User: My target is a GIY-YIG catalytic domain-containing protein from Microbacteriaceae.

Target sequence: MDWTDERDALLSATPTLPEALRDVHSPGLYAWWDLHGALTPFWPPGFPAVVTSRPLYVGIARTTLAVRGSEMHLKTTRMSTLRRSLVALLVEELELRDQIVPGPGQKFGLTAEGDSLLSFWMANNLNVTWHETPEPGTHERLIVRDLMPPLNDVFAHDGPYWEAMREKRVAARARTAFDSEGD

Starting minibinder, 69 residues: MTKEERDKKFKEVVDKLYKLMVKDVKKGVKENKKELDKLSKYEQELFKDEIYDKNQDKYNDIIEEALPN

Co-folded model of the target and the binder:
């Protein structure tokens, strides 16, 4: 299947609640969306006005969409660029400042309380689509470079959103007094 | 598996994976210390992120394989 066909299948799939993916045990592409504009007040200056018509984040699951596309992103910030980007946008709104736990480099997680607050927000405000395909890694770079989702990091480095979002993640991390153990 | 059992297993897998990530970053920094000492603090932090990014498929494979259906 051509990468544009897989991209279009991902974009045209019916959006669902994030937990609907939990029973999809195949490899594939997934996308997260802000269909209702919940993030609209929080974008940095200069972001496109119509972010509701484009994915926030595109990723792959090489084995099981349920784990990578949904469960991981709904549970833990320290392993999720999507969640770290959402923290960077929502730190004031969700009062996460004291919940940030530094990790190595510019990575960070949240406390258990912080992760719970963000997970609740994501489950109530965001949607997902997916496309089952046996080798999703074959087209990931092309699809991400074409769509330039504002919350992606890898493959979006040259895009218009990457630097501003990175700066916000760095600023959110820098507000904490301590690095995690082992940095 | 019950919800409680899965949540416990998820936490154990993520804790183990996070320790592996920290170990990979420390190893990469140690192996490249001479070159990193010449770089700015900002560039050193980017290098740590690049270690994570180049190993991302490995980390994703671990979590997907360790969690049962």

What is the site like?

Model: It mixes basic side chains with nonpolar patches. The binder's first helix lies against target Glu71, Met72, Lys75, Arg78, Met79 and Pro104, while its second meets target Arg62, Val67, Arg68, Gln106 and Lys107. Every verdict on binding here, like every structure, comes from prediction rather than measurement. Each mutant is compared with the parent sequence, meaning the best design so far.

User: What does F10S/V22Q/I63Y/N69H do?

Model: Predicted affinity falls. Binder Phe10 rests against target Glu71, Met72, Lys75 and Thr76, whereas serine only grazes Lys75. The other changed positions keep their partners, and binder His69 trades a hydrogen bond to target His25 for added contact with Thr64. Losing the phenyl ring is a plausible cause, though it is not isolated.

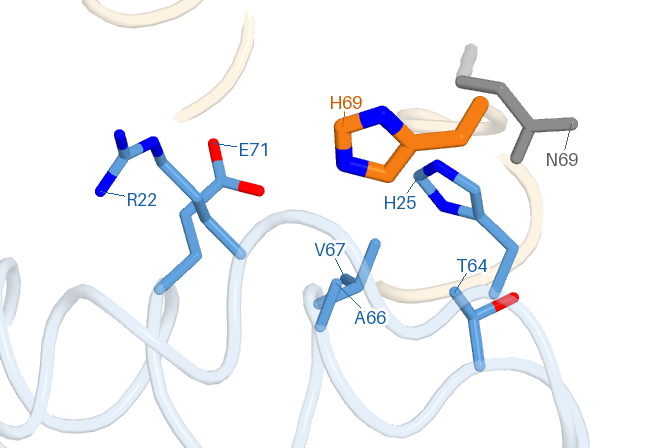
N69H beside target His25 and Thr64, with the old side chain gray, the new one orange and target residues blue. Throughout, dashed lines are the polar contacts of just the one model drawn; the text goes by what most predictions agree on, which may be fewer bonds.

User: What about K9L/Y52F/D53N/N55L?

Model: This is predicted to weaken binding greatly, and the mutant cannot be placed reliably. In the parent sequence, Tyr52 and Asp53 meet target Lys107 through packing and a salt bridge, respectively, while binder Lys9 and Asn55 have no lasting target partner. Any of the changes could contribute.

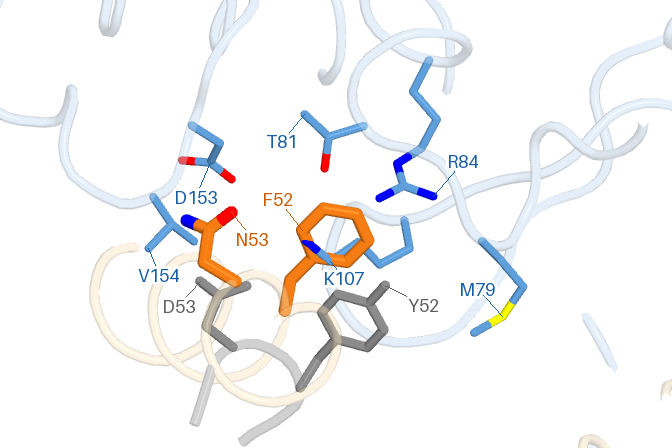
D53N and Y52F, overlaid on the parent's pose, near target Lys107, Asp153 and Val154.

User: And R6Y/E45Y?

Model: Predicted affinity is much lower. Binder Tyr6 still touches target Glu71 but cannot replace arginine's salt bridge, a likely cost. Binder Tyr45 lies against target Gly105 and Gln106 as glutamate does, and binder Asn69 loses its hydrogen bond to target His25.

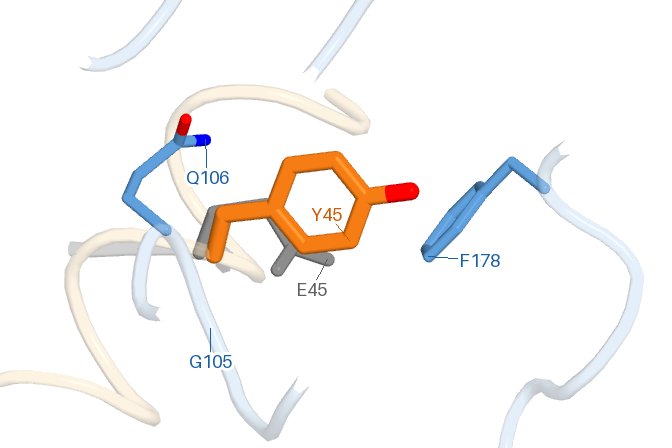
E45Y next to target Gly105 and Gln106.

User: How does E45D/L67N fare?

Model: It is predicted to stabilize the complex and becomes the parent sequence. The shorter binder Asp45 hydrogen-bonds to target Gln106, where glutamate only packs, while Asn67 gives up most of leucine's contact with target Val67. Elsewhere, binder Tyr18 reaches target Met79, binder Leu46 meets target Trp162, and binder Tyr52 bonds to the backbone of target Arg78. These gains may outweigh some lost packing, but neither change can take sole credit.

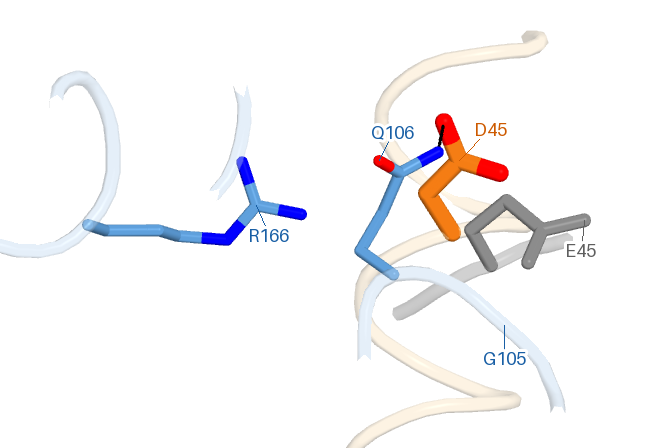
E45D with target Gly105, Gln106 and Arg166.

User: What happens with D45Q/D53N?

Model: Predicted affinity holds about level, so the parent sequence stays. Binder Gln45 touches target Gln106 without the hydrogen bond. Binder Asp53 pairs with target Lys107 but sits near the like-charged Asp153, whereas asparagine hydrogen-bonds to both. Relief from repulsion may offset the lost salt bridge.

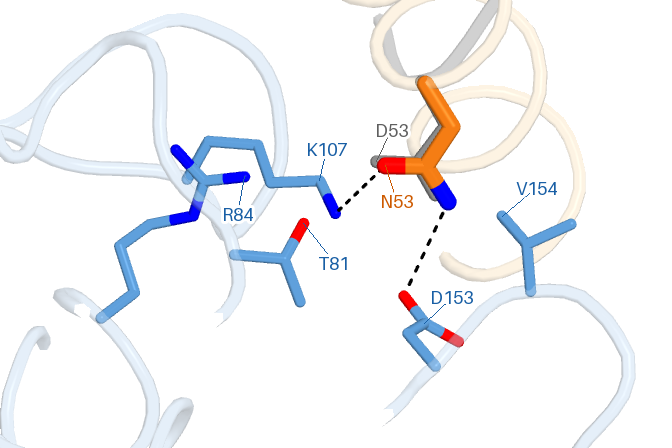
D53N among target Lys107, Asp153 and Val154.

User: What is the effect of K3R/L20E/Y52H/N67M?

Model: Predicted affinity rises, and all four changes enter the parent sequence. Binder Arg3 adds a salt bridge to target Glu19, though it remains near the positive Arg22. Binder Met67 restores nonpolar packing against target Val67. Binder His52 keeps tyrosine's contacts with target Pro104 and Lys107 but loses the bond to Arg78, and binder position 20 stays off the interface. The new ion pair and packing plausibly drive the gain.

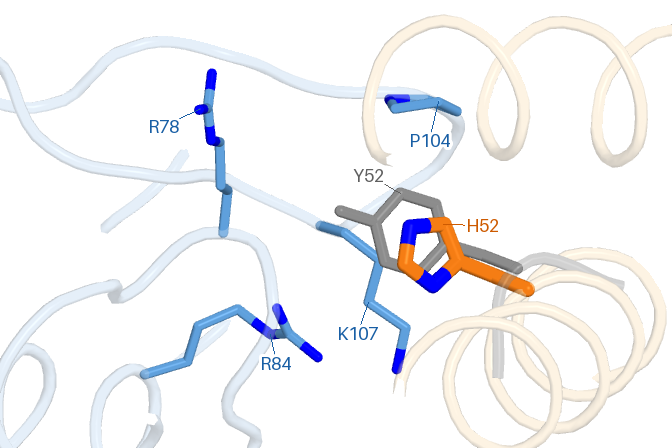
Y52H near target Arg78, Pro104 and Lys107.

User: And R6Y/F10V/D15H/D45Q?

Model: The predicted effect is strongly negative, with no dependable placement of the binder. The changes remove the salt bridges from binder Arg6 and Asp15 to target Glu71 and Arg78, and shrink binder Phe10. Since D45Q is tolerated in an earlier mutant, these first-helix losses seem the likelier cause.

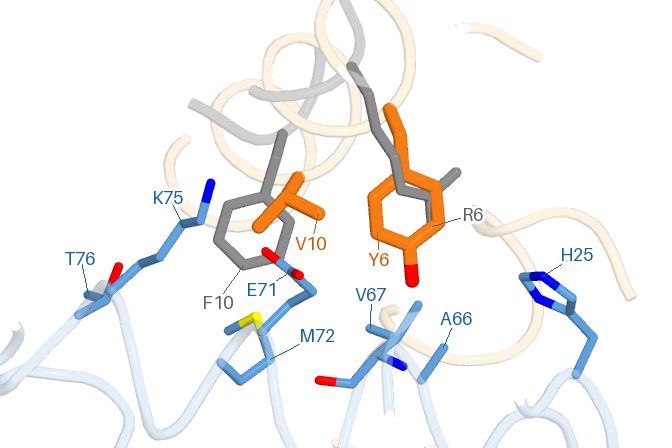
F10V and R6Y facing target Glu71, Met72, Lys75 and Thr76.

User: What does V14W/Y18W do?

Model: Predicted affinity falls sharply. Binder Val14 only brushes target Thr76, Arg78 and Met79, while tryptophan presses against them and Met72. Binder Trp18 adds target Pro104 to tyrosine's partners. However, binder Gln56 loses hydrogen bonds to target Met79 and Thr81, and binder Arg3 loses its salt bridge. The bulky rings may shift the binder, buying local contact at the expense of polar bonds elsewhere.

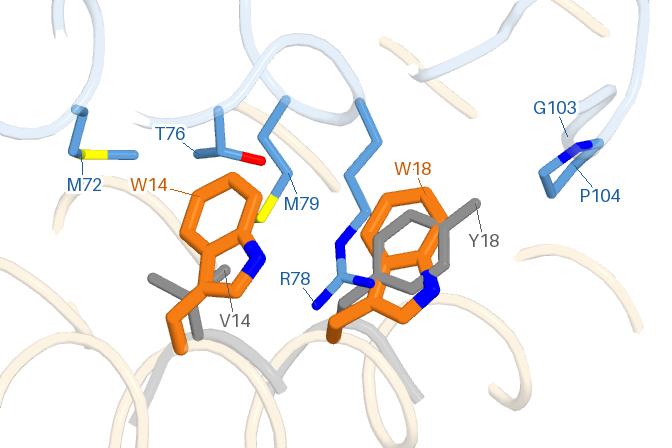
Y18W and V14W against target Thr76, Arg78, Met79 and Pro104.

User: How about D53E/D57K?

Model: This pair is predicted to destabilize the complex severely. Binder Asp57 forms salt bridges with target Arg62 and Arg68, whereas lysine merely lies against Arg62, bringing positive charge to a positive patch. The longer binder Glu53 loses target Lys107 and Val154 and only skims His157. Both changes break ion pairs, so both may contribute.

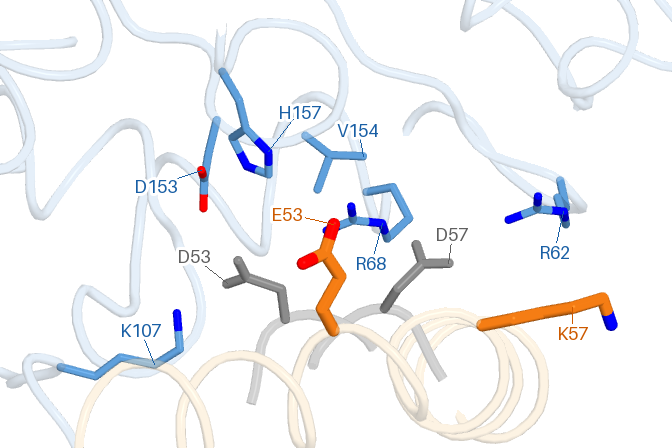
D53E and D57K with target Arg62, Arg68, Lys107 and His157.

User: And Y18H/N69G?

Model: The predicted effect is roughly neutral, and neither change is kept. Binder His18 lies against target Arg78 and Met79 just as tyrosine does, suggesting that a smaller ring suffices. Binder Gly69 loses most of asparagine's contact with target His25, apparently at little cost.

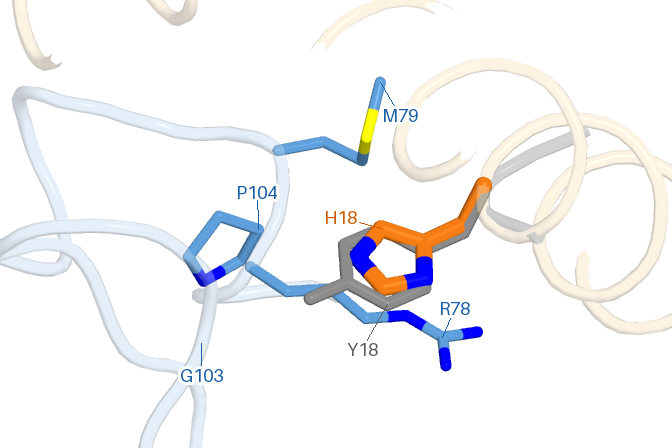
Y18H beside target Arg78 and Met79.

User: What comes of R3H/F10Y?

Model: Predicted affinity is essentially unchanged, so the parent sequence stands. Binder His3 gives up the salt bridge to target Glu19 but rests against Arg22 without arginine's like charge. Binder Tyr10 no longer packs against target Glu71, yet keeps Met72 and Lys75 and hydrogen-bonds to Thr76. These trades may balance.

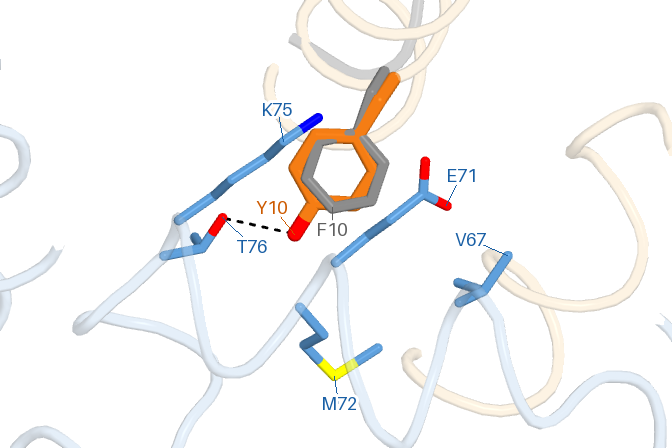
F10Y near target Met72, Lys75 and Thr76.

User: What about D45G/E65D?

Model: Predicted affinity hardly moves, and the pair is not carried forward. Binder Gly45 replaces side-chain packing with a backbone hydrogen bond to target Gln106, and binder Asp65 hydrogen-bonds to target Thr63, which glutamate only touches. Binder Tyr42 and Asp49 also gain bonds to target Glu163 and Gln106. The contacts do not explain why no benefit follows.

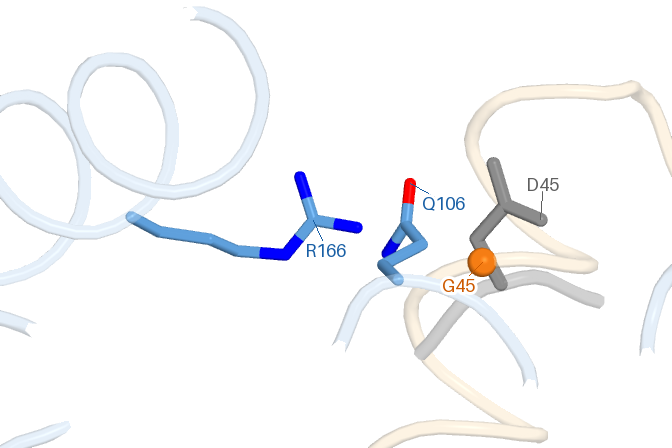
D45G next to target Gln106 and Arg166.

User: How does D7S/V14E/Y18E/E65Q fare?

Model: Predicted affinity is far lower, and no trustworthy arrangement of the complex emerges. The changes remove binder Asp7, which pairs with target Lys75, and the ring of binder Tyr18, which covers target Arg78 and Met79. Glutamates near an arginine might look attractive, but burying their charges beside a methionine could be costly.

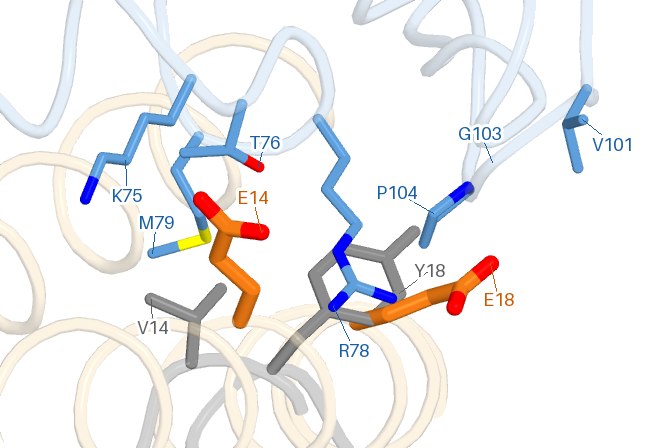
V14E and Y18E, superimposed on the parent's pose, near target Thr76, Arg78 and Met79.

User: And N60L/E65Q?

Model: This is predicted to leave binding about the same, so the parent sequence remains. Binder Leu60 keeps asparagine's packing against target Arg68, Met72 and Met79 but loses its hydrogen bond to the Met79 backbone. A nonpolar side chain between methionines may compensate. Binder Gln65 still touches target Thr63.

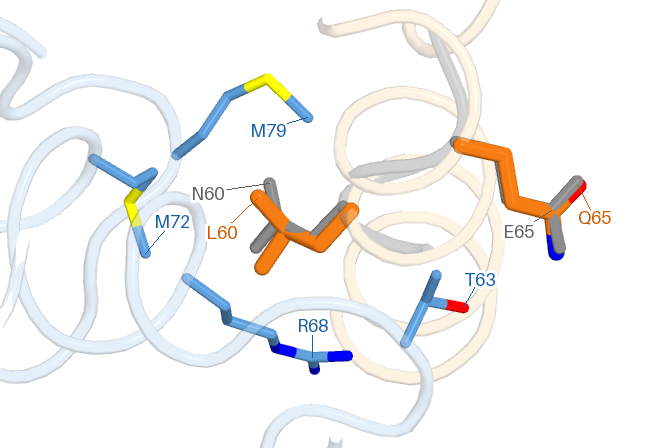
N60L and E65Q with target Thr63, Arg68, Met72 and Met79.

User: What does F10Y/E64R do?

Model: It is predicted to weaken binding drastically, leaving the binder's position uncertain. Binder Glu64 accepts hydrogen bonds from the backbone of target Arg62, Thr63 and Thr64 and pairs with Arg68. Arginine's side chain cannot accept those bonds and carries the opposite charge. Because F10Y is tolerated alongside R3H, E64R is the probable cause.

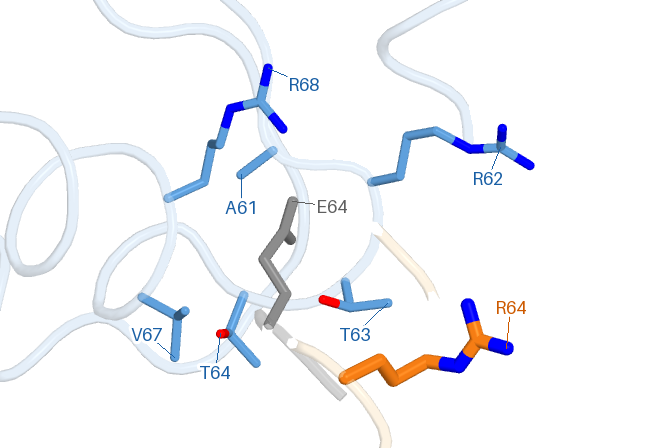
E64R at target Arg62, Thr63, Thr64 and Arg68.

User: What about D45Q/D53N on the present parent sequence?

Model: Again the predicted effect is about neutral, and the changes are not kept. Binder position 45 touches target Gln106 either way. Binder Asn53 keeps its contact with target Val154 and swaps both attraction to Lys107 and repulsion from Asp153 for hydrogen bonds, apparently an even trade.

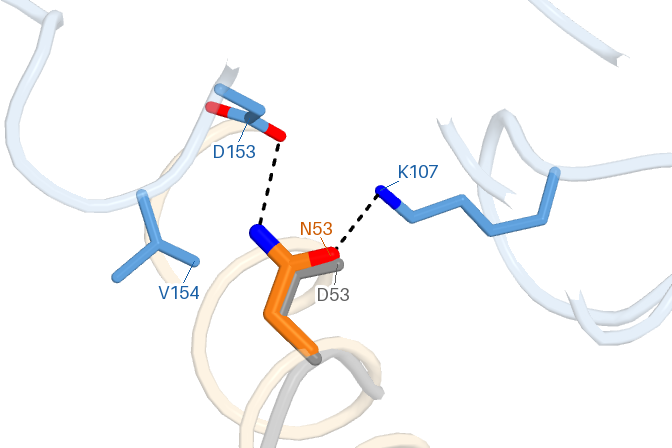
D53N beside target Lys107, Asp153 and Val154.

User: Which design is best overall?

Model: The one carrying K3R/L20E/E45D/Y52H/L67M relative to the start. Its predicted affinity is much higher, and its interface is modelled with confidence.

Its sequence: MTREERDKKFKEVVDKLYKEMVKDVKKGVKENKKELDKLSKYEQDLFKDEIHDKNQDKYNDIIEEAMPN

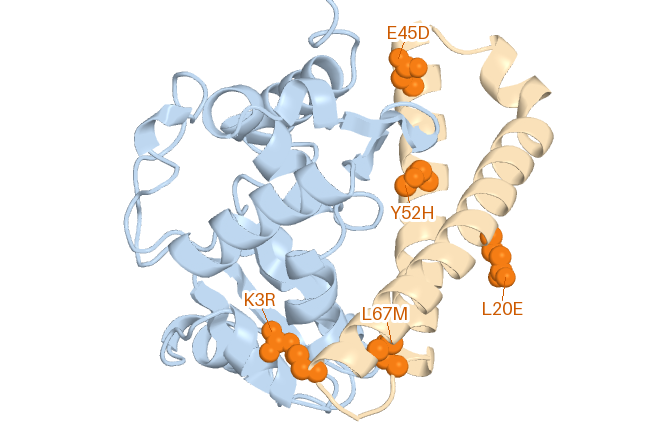
The whole final complex, with the target pale blue, the binder pale orange and side chains that differ from the start as orange spheres.

User: So what does this target want from a binder?

Model: The predictions favor acidic side chains facing its basic patches, especially binder Glu64 and Asp57, which join Asp61 around target Arg62 and Arg68. Binder position 53 suits a short polar residue, aspartate or asparagine. On the first helix, they favor phenylalanine or tyrosine at 10 and tyrosine or histidine at 18, with binder Arg6, Asp7 and Asp15 pairing with target Glu71, Lys75 and Arg78. Binder Arg3, Asp45, His52 and Met67 accompany the gains, although 45 also accepts glutamine or glycine, and 60, 65 and 69 tolerate substitution.

Since the changes come in groups, these assignments are inferences. On that basis, the predictions favor avoiding positive charge at binder positions 57 and 64, a longer acid at 53, tyrosine at 6, small residues at 10, and paired tryptophans or glutamates at 14 and 18.